Tuning a nanobody against an acyl carrier protein

The target was an acyl carrier protein from Fructilactobacillus. Its site was a largely helical surface, with a hydrophobic patch bordered by acidic side chains and a loop.

Target sequence: MDDKKVFLSVVQTVCNQFNVDAALVSPKTDFNKDLGADFVDLAKFIVEIEDEFGDVIPNDAAERIQTVNDLVNVIVESTNKKRKK

Starting nanobody: EVQLVESGGGLVQPGGSLTLSCAASGFTPTYSAEAWYRQAPGKKRELVAAIFRSGLLMYMDSVKGRFTISRDNAKNSVYLQMNSLRAEDTAVYYCARYSRERDEFDSWGQGTLVTVSS

A model of the two together, with the target as the first chain:
């Protein structure tokens, strides 16, 4: 899955979950600082991401995720590793 | 209808440990995550830890490194291992499951009280 398709899907999920316009979401959008996500909001968002992409967020990567682009990179990296099988 | 029963609470000294258990019984609908919440007297209920369908784990910052959530699917149970307990961890602890149908973490039962005191 290429990073553009992943980015667009993540943006759609952000817009739906946080009721924001796609024009206001960028790769640098911060889930906490820009979207105001509390811990429960993040947990609900993770449910949706896993429904969409499956098991794509390793525990060793979770603390690196602050922005939309951080999440996109993690998803792309995870899906590329699964493709090599 | 699923019923969740929390157990394992008690009185413990600061620095001590407890293992909380959450056993599920009855109808078990599809769910996407399981979690522990806690509520101290006079405070809002807060999400402490979650384990997702994939096995991904999330912890609130103040418990990271001290608490471990785990799951035993064969026993339909979720656990919270609490180490290095502090007075601030004193609360009633509830387990909950995230329902995609209700788009919400649910709580059942009365919870289990954890008191951390000298």
């Amino acid at each position: 899955m290429d990073d553009k398709k992943v980015f667009l899907s993540v943006v759609q999920t952000v817009c739906n979950q946080f009721n924001v316009d796609a024009a206001l979401v960028s790769p640098k959008t911060d889930f906490n600082k820009d979207l105001g996500a509390d811990f429960v909001d993040l947990a609900k968002f993770i449910v949706e991401i896993e429904d969409e992409f499956g098991d794509v967020i390793p525990n060793d990567a979770a603390e690196r995720i602050q922005t939309v682009n951080d999440l996109v990179n993690v998803i792309v990296e995870s899906t590329n590793k699964k493709r090599k099988k | 209808e699923v019923q969740l029963v929390e157990s394992g609470g008690g009185l413990v000294q600061p620095g001590g440990s407890l293992t909380l258990s959450c056993a599920a019984s009855g109808f078990t609908p599809t769910y996407s995550a399981e979690a522990w919440y806690r509520q101290a007297p006079g405070k809002k209920r807060e999400l402490v830890a979650a384990i997702f369908r994939s096995g991904l784990l999330m912890y609130m910052d103040s418990v990271k490194g001290r608490f471990t959530i785990s799951r035993d699917n064969a026993k339909n149970s979720v656990y919270l291992q609490m180490n290095s307990l502090r007075a601030e961890d004193t609360a009633v602890y509830y387990c909950a499951r995230y329902s995609r149908e209700r788009d919400e973490f649910d709580s059942w039962g009365q919870g289990t009280l954890v008191t951390v005191s000298s």

Numbering ran sequentially along each chain, without an antibody scheme. On the target, the patch comprised Phe39, Val40, Leu42, Ala43, Ile46 and Val47, with Glu48, Glu50, Asp51 and Asp55 nearby. All structures and outcomes were computed, not measured, each effect resting on a model's assessment of the predicted interface. Every substitution was made in the binder, starting from the current lead.

1. The first round combined S32Y, F52L, R53K and E104L. Ser32 had touched target Val47, and Phe52 had covered target Ala43, Ile46 and Val47, while Arg53 and Glu104 were peripheral. The predicted consequence for complex formation was a loss. Tyr32 still met Val47, but Leu52 missed Ala43, as did binder Phe105. Thinner coverage of the patch may have mattered, though no substitution was isolated.

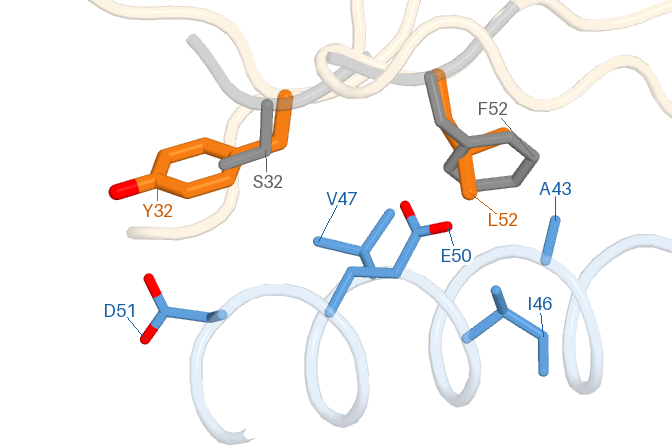
F52L and S32Y, with old side chains in gray, new ones in orange, and target Ala43, Ile46, Val47, Glu50 and Asp51 in blue. Throughout, dashed lines are the polar contacts of just the one model drawn; the discussion ignores those that don't recur across predictions.

2. L57Q and Y59D replaced Leu57, whose backbone hydrogen-bonded to target Asn59, and Tyr59, which grazed target Phe39. With this pair, modelled association seemed to hold, and the current lead stayed. Gln57 only brushed Asn59, while binder Phe105 gained contact with target Lys44. The hydrogen bond was apparently dispensable here, or compensated.

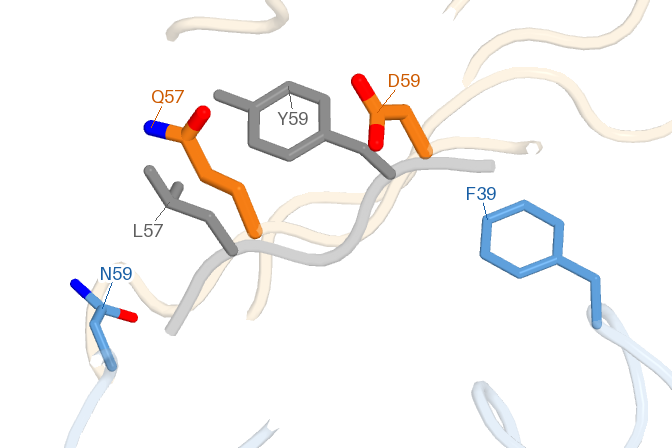
L57Q and Y59D beside target Phe39 and Asn59.

3. F52N and R100H changed the ring on the hydrophobic patch and the arginine that formed salt bridges with target Glu48 and Asp51. Versus the current lead, the variant was predicted to bind far worse. It could not be placed reliably. A small polar residue and a mostly neutral histidine plausibly sacrificed packing and charge pairing together.

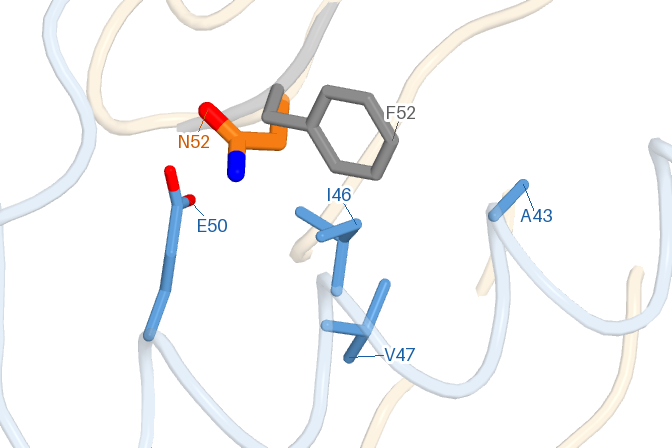
F52N, overlaid on the earlier pose, with target Ala43, Ile46 and Val47.

4. Next came A33Y, L56Y, L57A and R100H. Ala33 had skimmed target Val47, Leu56 had rested on target Ile57 and Asn59, and Leu57 and Arg100 had made the polar links described above. Predicted affinity fell sharply. The new contacts were uncertain, leaving crowding by the tyrosines and lost charge as possible causes.

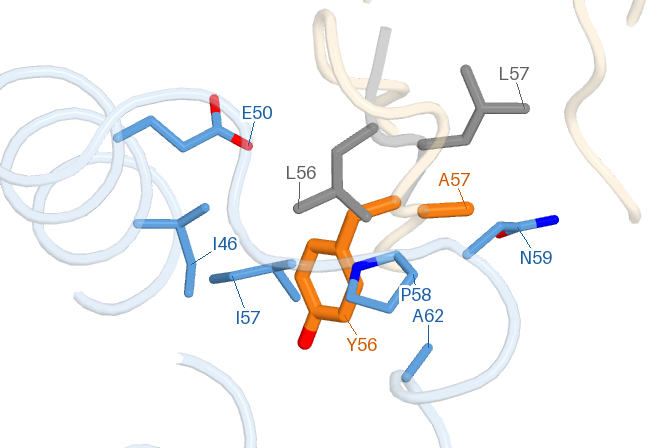
L56Y and L57A near target Ile57, Pro58 and Asn59.

5. R100K alone exchanged the arginine paired with target Glu48 and Asp51. Against the current lead, it likely tied on computed binding and was not adopted. Lys100 kept both salt bridges, suggesting that positive charge mattered more than arginine's particular shape.

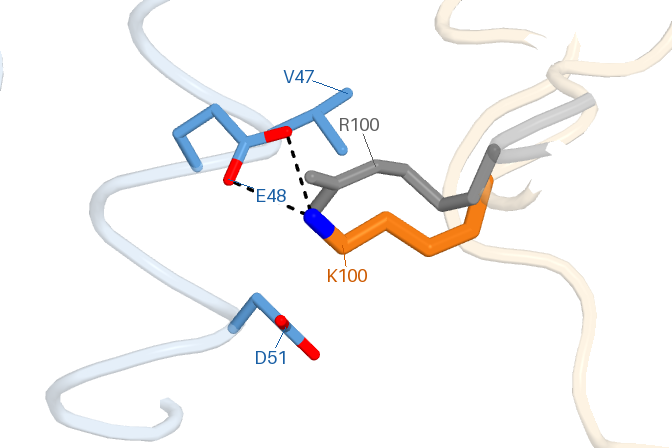
R100K with target Val47, Glu48 and Asp51.

6. F52H and L57R altered the phenylalanine on the patch and the leucine bonded to target Asn59. The predicted effect on complex formation was a large loss. No dependable arrangement emerged, so contacts could not show which substitution was responsible.

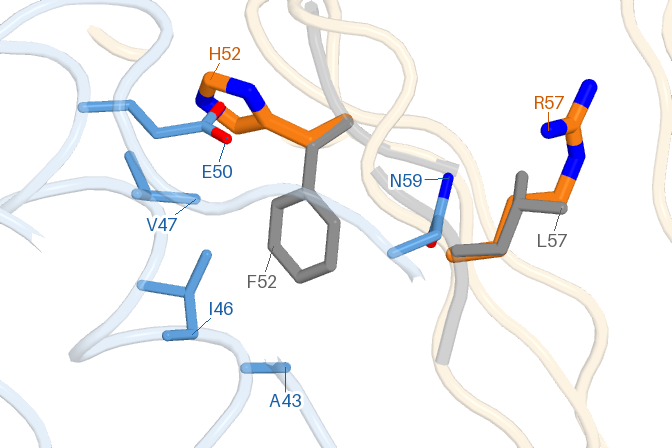
F52H and L57R, overlaid on the earlier pose, with target Ile46, Val47 and Asn59.

7. This round joined F52W, S54T, Y59F and D103H. Phe52 had sat on the patch, and Ser54 had hydrogen-bonded to target Glu50 and touched target Asp55; Tyr59 and Asp103 were marginal. With these substitutions, modelled association seemed to deteriorate severely. The binding geometry was unresolved, but extra bulk at binder positions 52 and 54 may have fitted poorly.

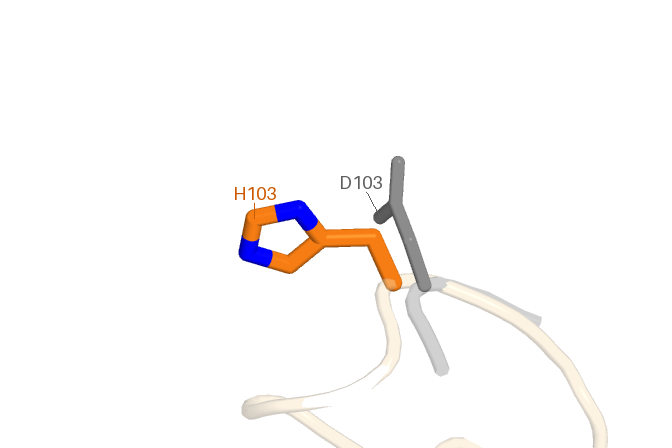
D103H, overlaid on the earlier pose, with no target residue close enough to draw.

8. L56Q and E104Q replaced the leucine against target Ile57 and Asn59 and a glutamate that scarcely reached target Lys44. The pair was predicted to bind far worse than the current lead and gave no trustworthy pose. Since Leu56 had made more contact, losing its hydrophobic side chain seemed the likelier cause.

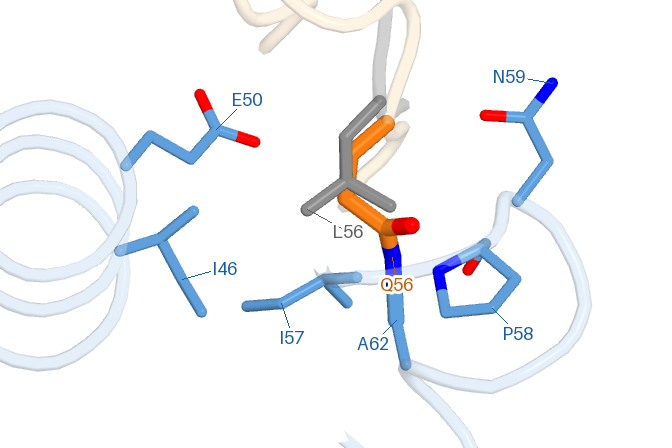
L56Q among target Ile46, Ile57, Asn59 and Ala62.

9. E34I, S54G, L56M and D103E arrived together. Glu34 had lacked a steady partner, Ser54 had bonded to target Glu50, Leu56 had lain against the target loop, and Asp103 had grazed target Lys44. Predicted affinity rose, and this became the current lead. Met56 reached target Ile46, Ile57 and Ala62, while Gly54 and Glu103 made hydrogen bonds involving backbone with Glu50 and Lys44, respectively. Binder Arg53 engaged target Glu50 and Asp55, and binder Leu57 paired backbone to backbone with target Asn59. Ile34 found no steady partner, and binder Ser32 left target Val47. Flexible methionine and compact glycine perhaps let CDR2 settle closer, though the credit belonged to the set.

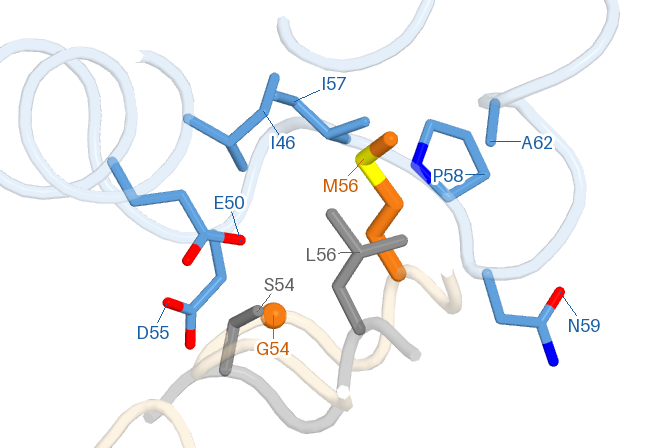
L56M and S54G with target Ile46, Glu50, Asp55, Ile57 and Ala62.

10. Y59R and E103A changed the tyrosine near target Phe39 and the glutamate newly bonded to target Lys44. Against the current lead, they likely lost on computed binding. Arg59 formed a salt bridge with target Glu63, but Ala103 hardly reached Lys44, and binder Tyr98 lost its packing there. The new charge pair apparently did not repay those losses.

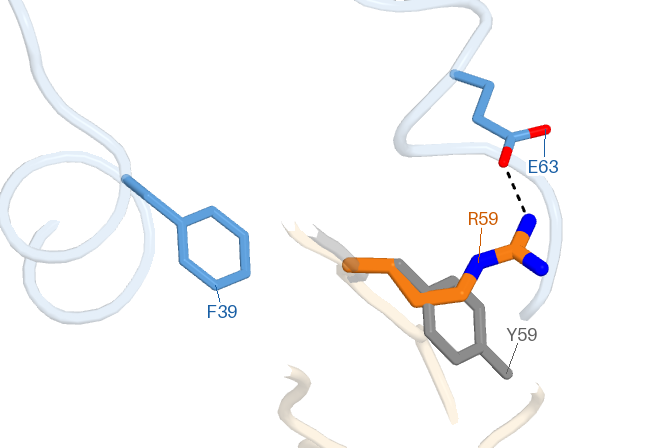
Y59R with target Phe39 and Glu63.

11. F52H returned alone, replacing the ring over target Ala43, Ile46 and Val47. It made no appreciable difference to predicted complex formation, and Phe52 was retained. His52 preserved that packing and hydrogen-bonded to the Ala43 backbone. A similarly sized ring evidently sufficed here, so the loss in round 6 may have reflected L57R or the older background.

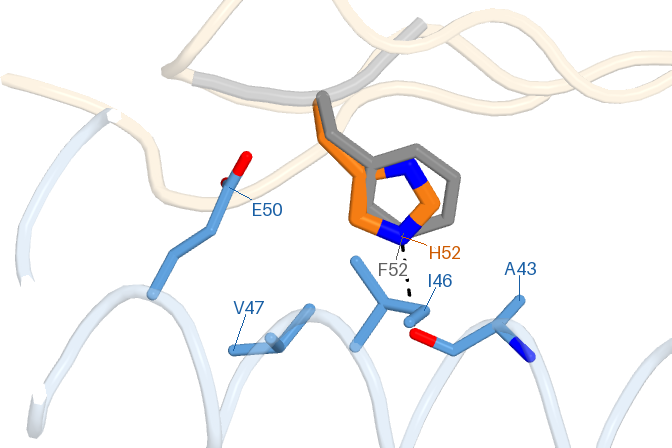
F52H against target Ala43, Ile46 and Val47.

12. M56L and R100L replaced the methionine touching target Ile46, Ile57 and Ala62 and the arginine then paired with target Asp51. With both, modelled association seemed to weaken. Leu56 kept those neighbours, but Leu100 merely leaned on Asp51, and binder Leu57 and Glu103 lost their hydrogen bonds. Glu103 also lay near target Glu48, so poorer electrostatics probably contributed.

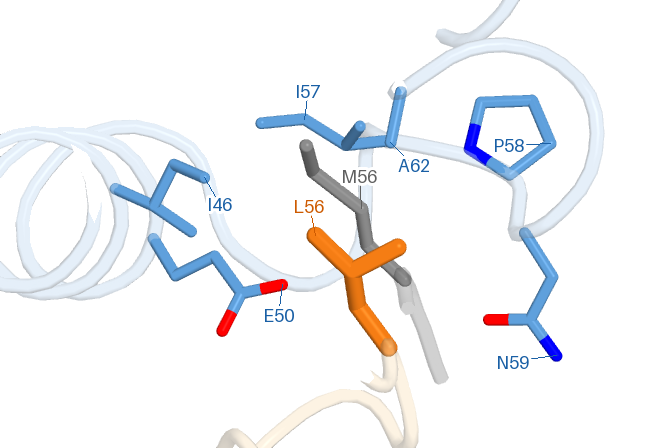
M56L near target Ile46, Ile57, Asn59 and Ala62.

13. P29S and A33L modified CDR1, where Pro29 had no steady target contact and Ala33 only skimmed target Val47. Expected affinity rose, and both were carried forward. Leu33 packed against Val47, as did binder Ser32 and Arg100. Fuller burial of that valine plausibly outweighed the hydrogen bonds lost at binder Arg53 and Glu103 and the packing lost at Phe105, although P29S could have helped indirectly.

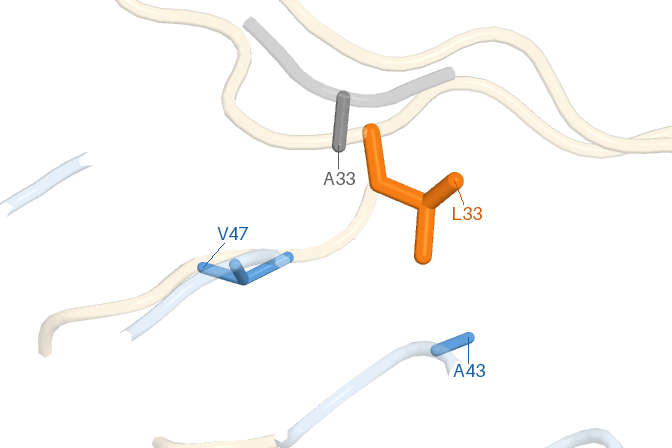
A33L beside target Ala43 and Val47.

14. M56L and L57I changed the methionine on target Ile46, Ile57 and Ala62 and the leucine paired with the target Asn59 backbone. Versus the current lead, the variant was predicted to bind worse. Those contacts survived, and Leu56 added target Ala61, so the contacts did not explain the decline.

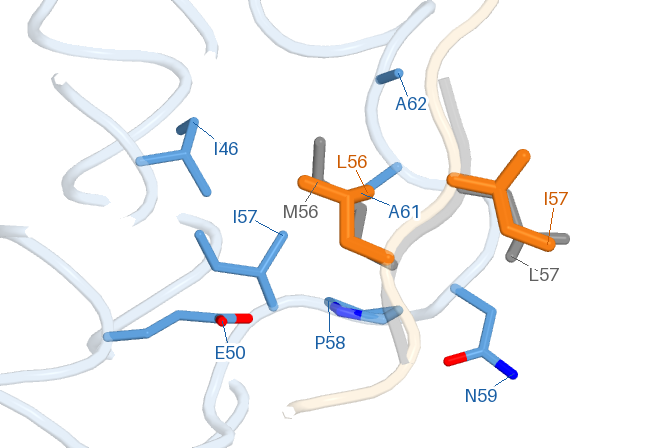
M56L and L57I with target Ile46, Ile57, Asn59, Ala61 and Ala62.

15. G55S and L57V altered two neighbours of target Asn59, which Gly55 had brushed and Leu57 had held through its backbone. Predicted affinity dropped steeply, with no reliable pose. The CDR2 turn may have needed glycine's backbone freedom, or tolerated a beta-branched residue at position 57 poorly.

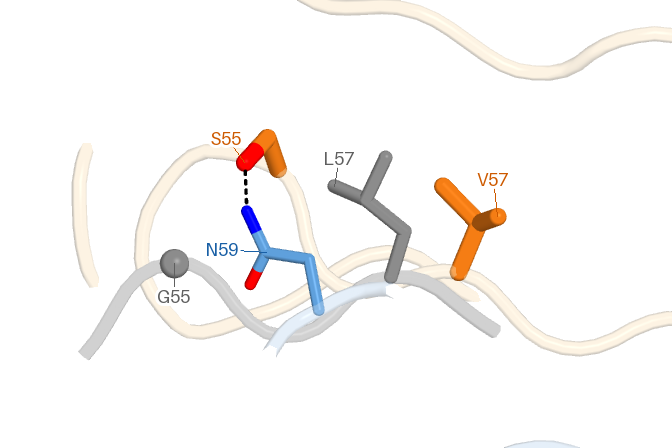
L57V and G55S beside target Asn59.

16. T28I alone replaced a CDR1 threonine with no steady target contact. Against the current lead, it likely won on computed binding, and it was kept. Ile28 had no steady contact either, but binder Arg53 regained its backbone hydrogen bond to target Glu50, and Met56 added target Asn59. Any benefit was presumably indirect.

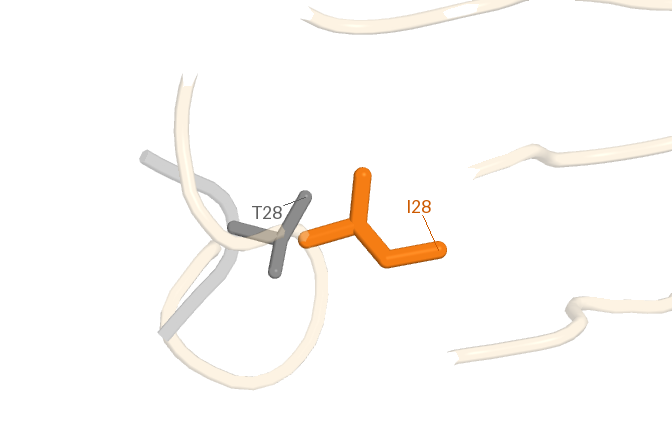
T28I, with no target residue close enough to draw.

The best design came from round 16 and carried T28I, P29S, A33L, E34I, S54G, L56M and D103E. It was predicted to bind far better than the start, with a confidently modelled interface.

Final nanobody: EVQLVESGGGLVQPGGSLTLSCAASGFISTYSLIAWYRQAPGKKRELVAAIFRGGMLMYMDSVKGRFTISRDNAKNSVYLQMNSLRAEDTAVYYCARYSREREEFDSWGQGTLVTVSS

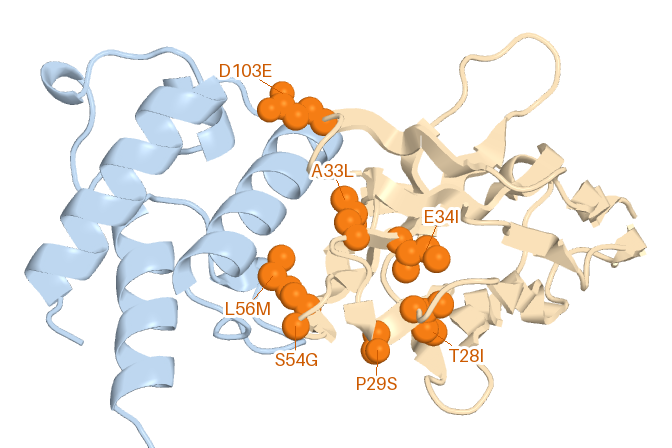
The whole final complex, with the target in pale blue, the binder in pale orange and side chains differing from the start as orange spheres.

Overall, the predictions favored hydrophobic cover for the target's patch: a phenylalanine or histidine ring at binder position 52, with Leu33 and Tyr98 around target Val47. Binder Leu47, Met58 and Met60 covered target Phe39, although they were never varied. Along the target loop, the favored binder combination was Gly54, Gly55, Met56 and a backbone-paired Leu57. At the acidic edge it was positive charge, from Arg53 and from arginine or lysine at position 100. Outside the contact surface, isoleucine was preferred to threonine at position 28. The changes to avoid, all inferred from combined substitutions, were a non-aromatic or oversized residue at binder position 52, glutamine or tyrosine at 56, beta-branching at 57, and loss of the positive charge at 100.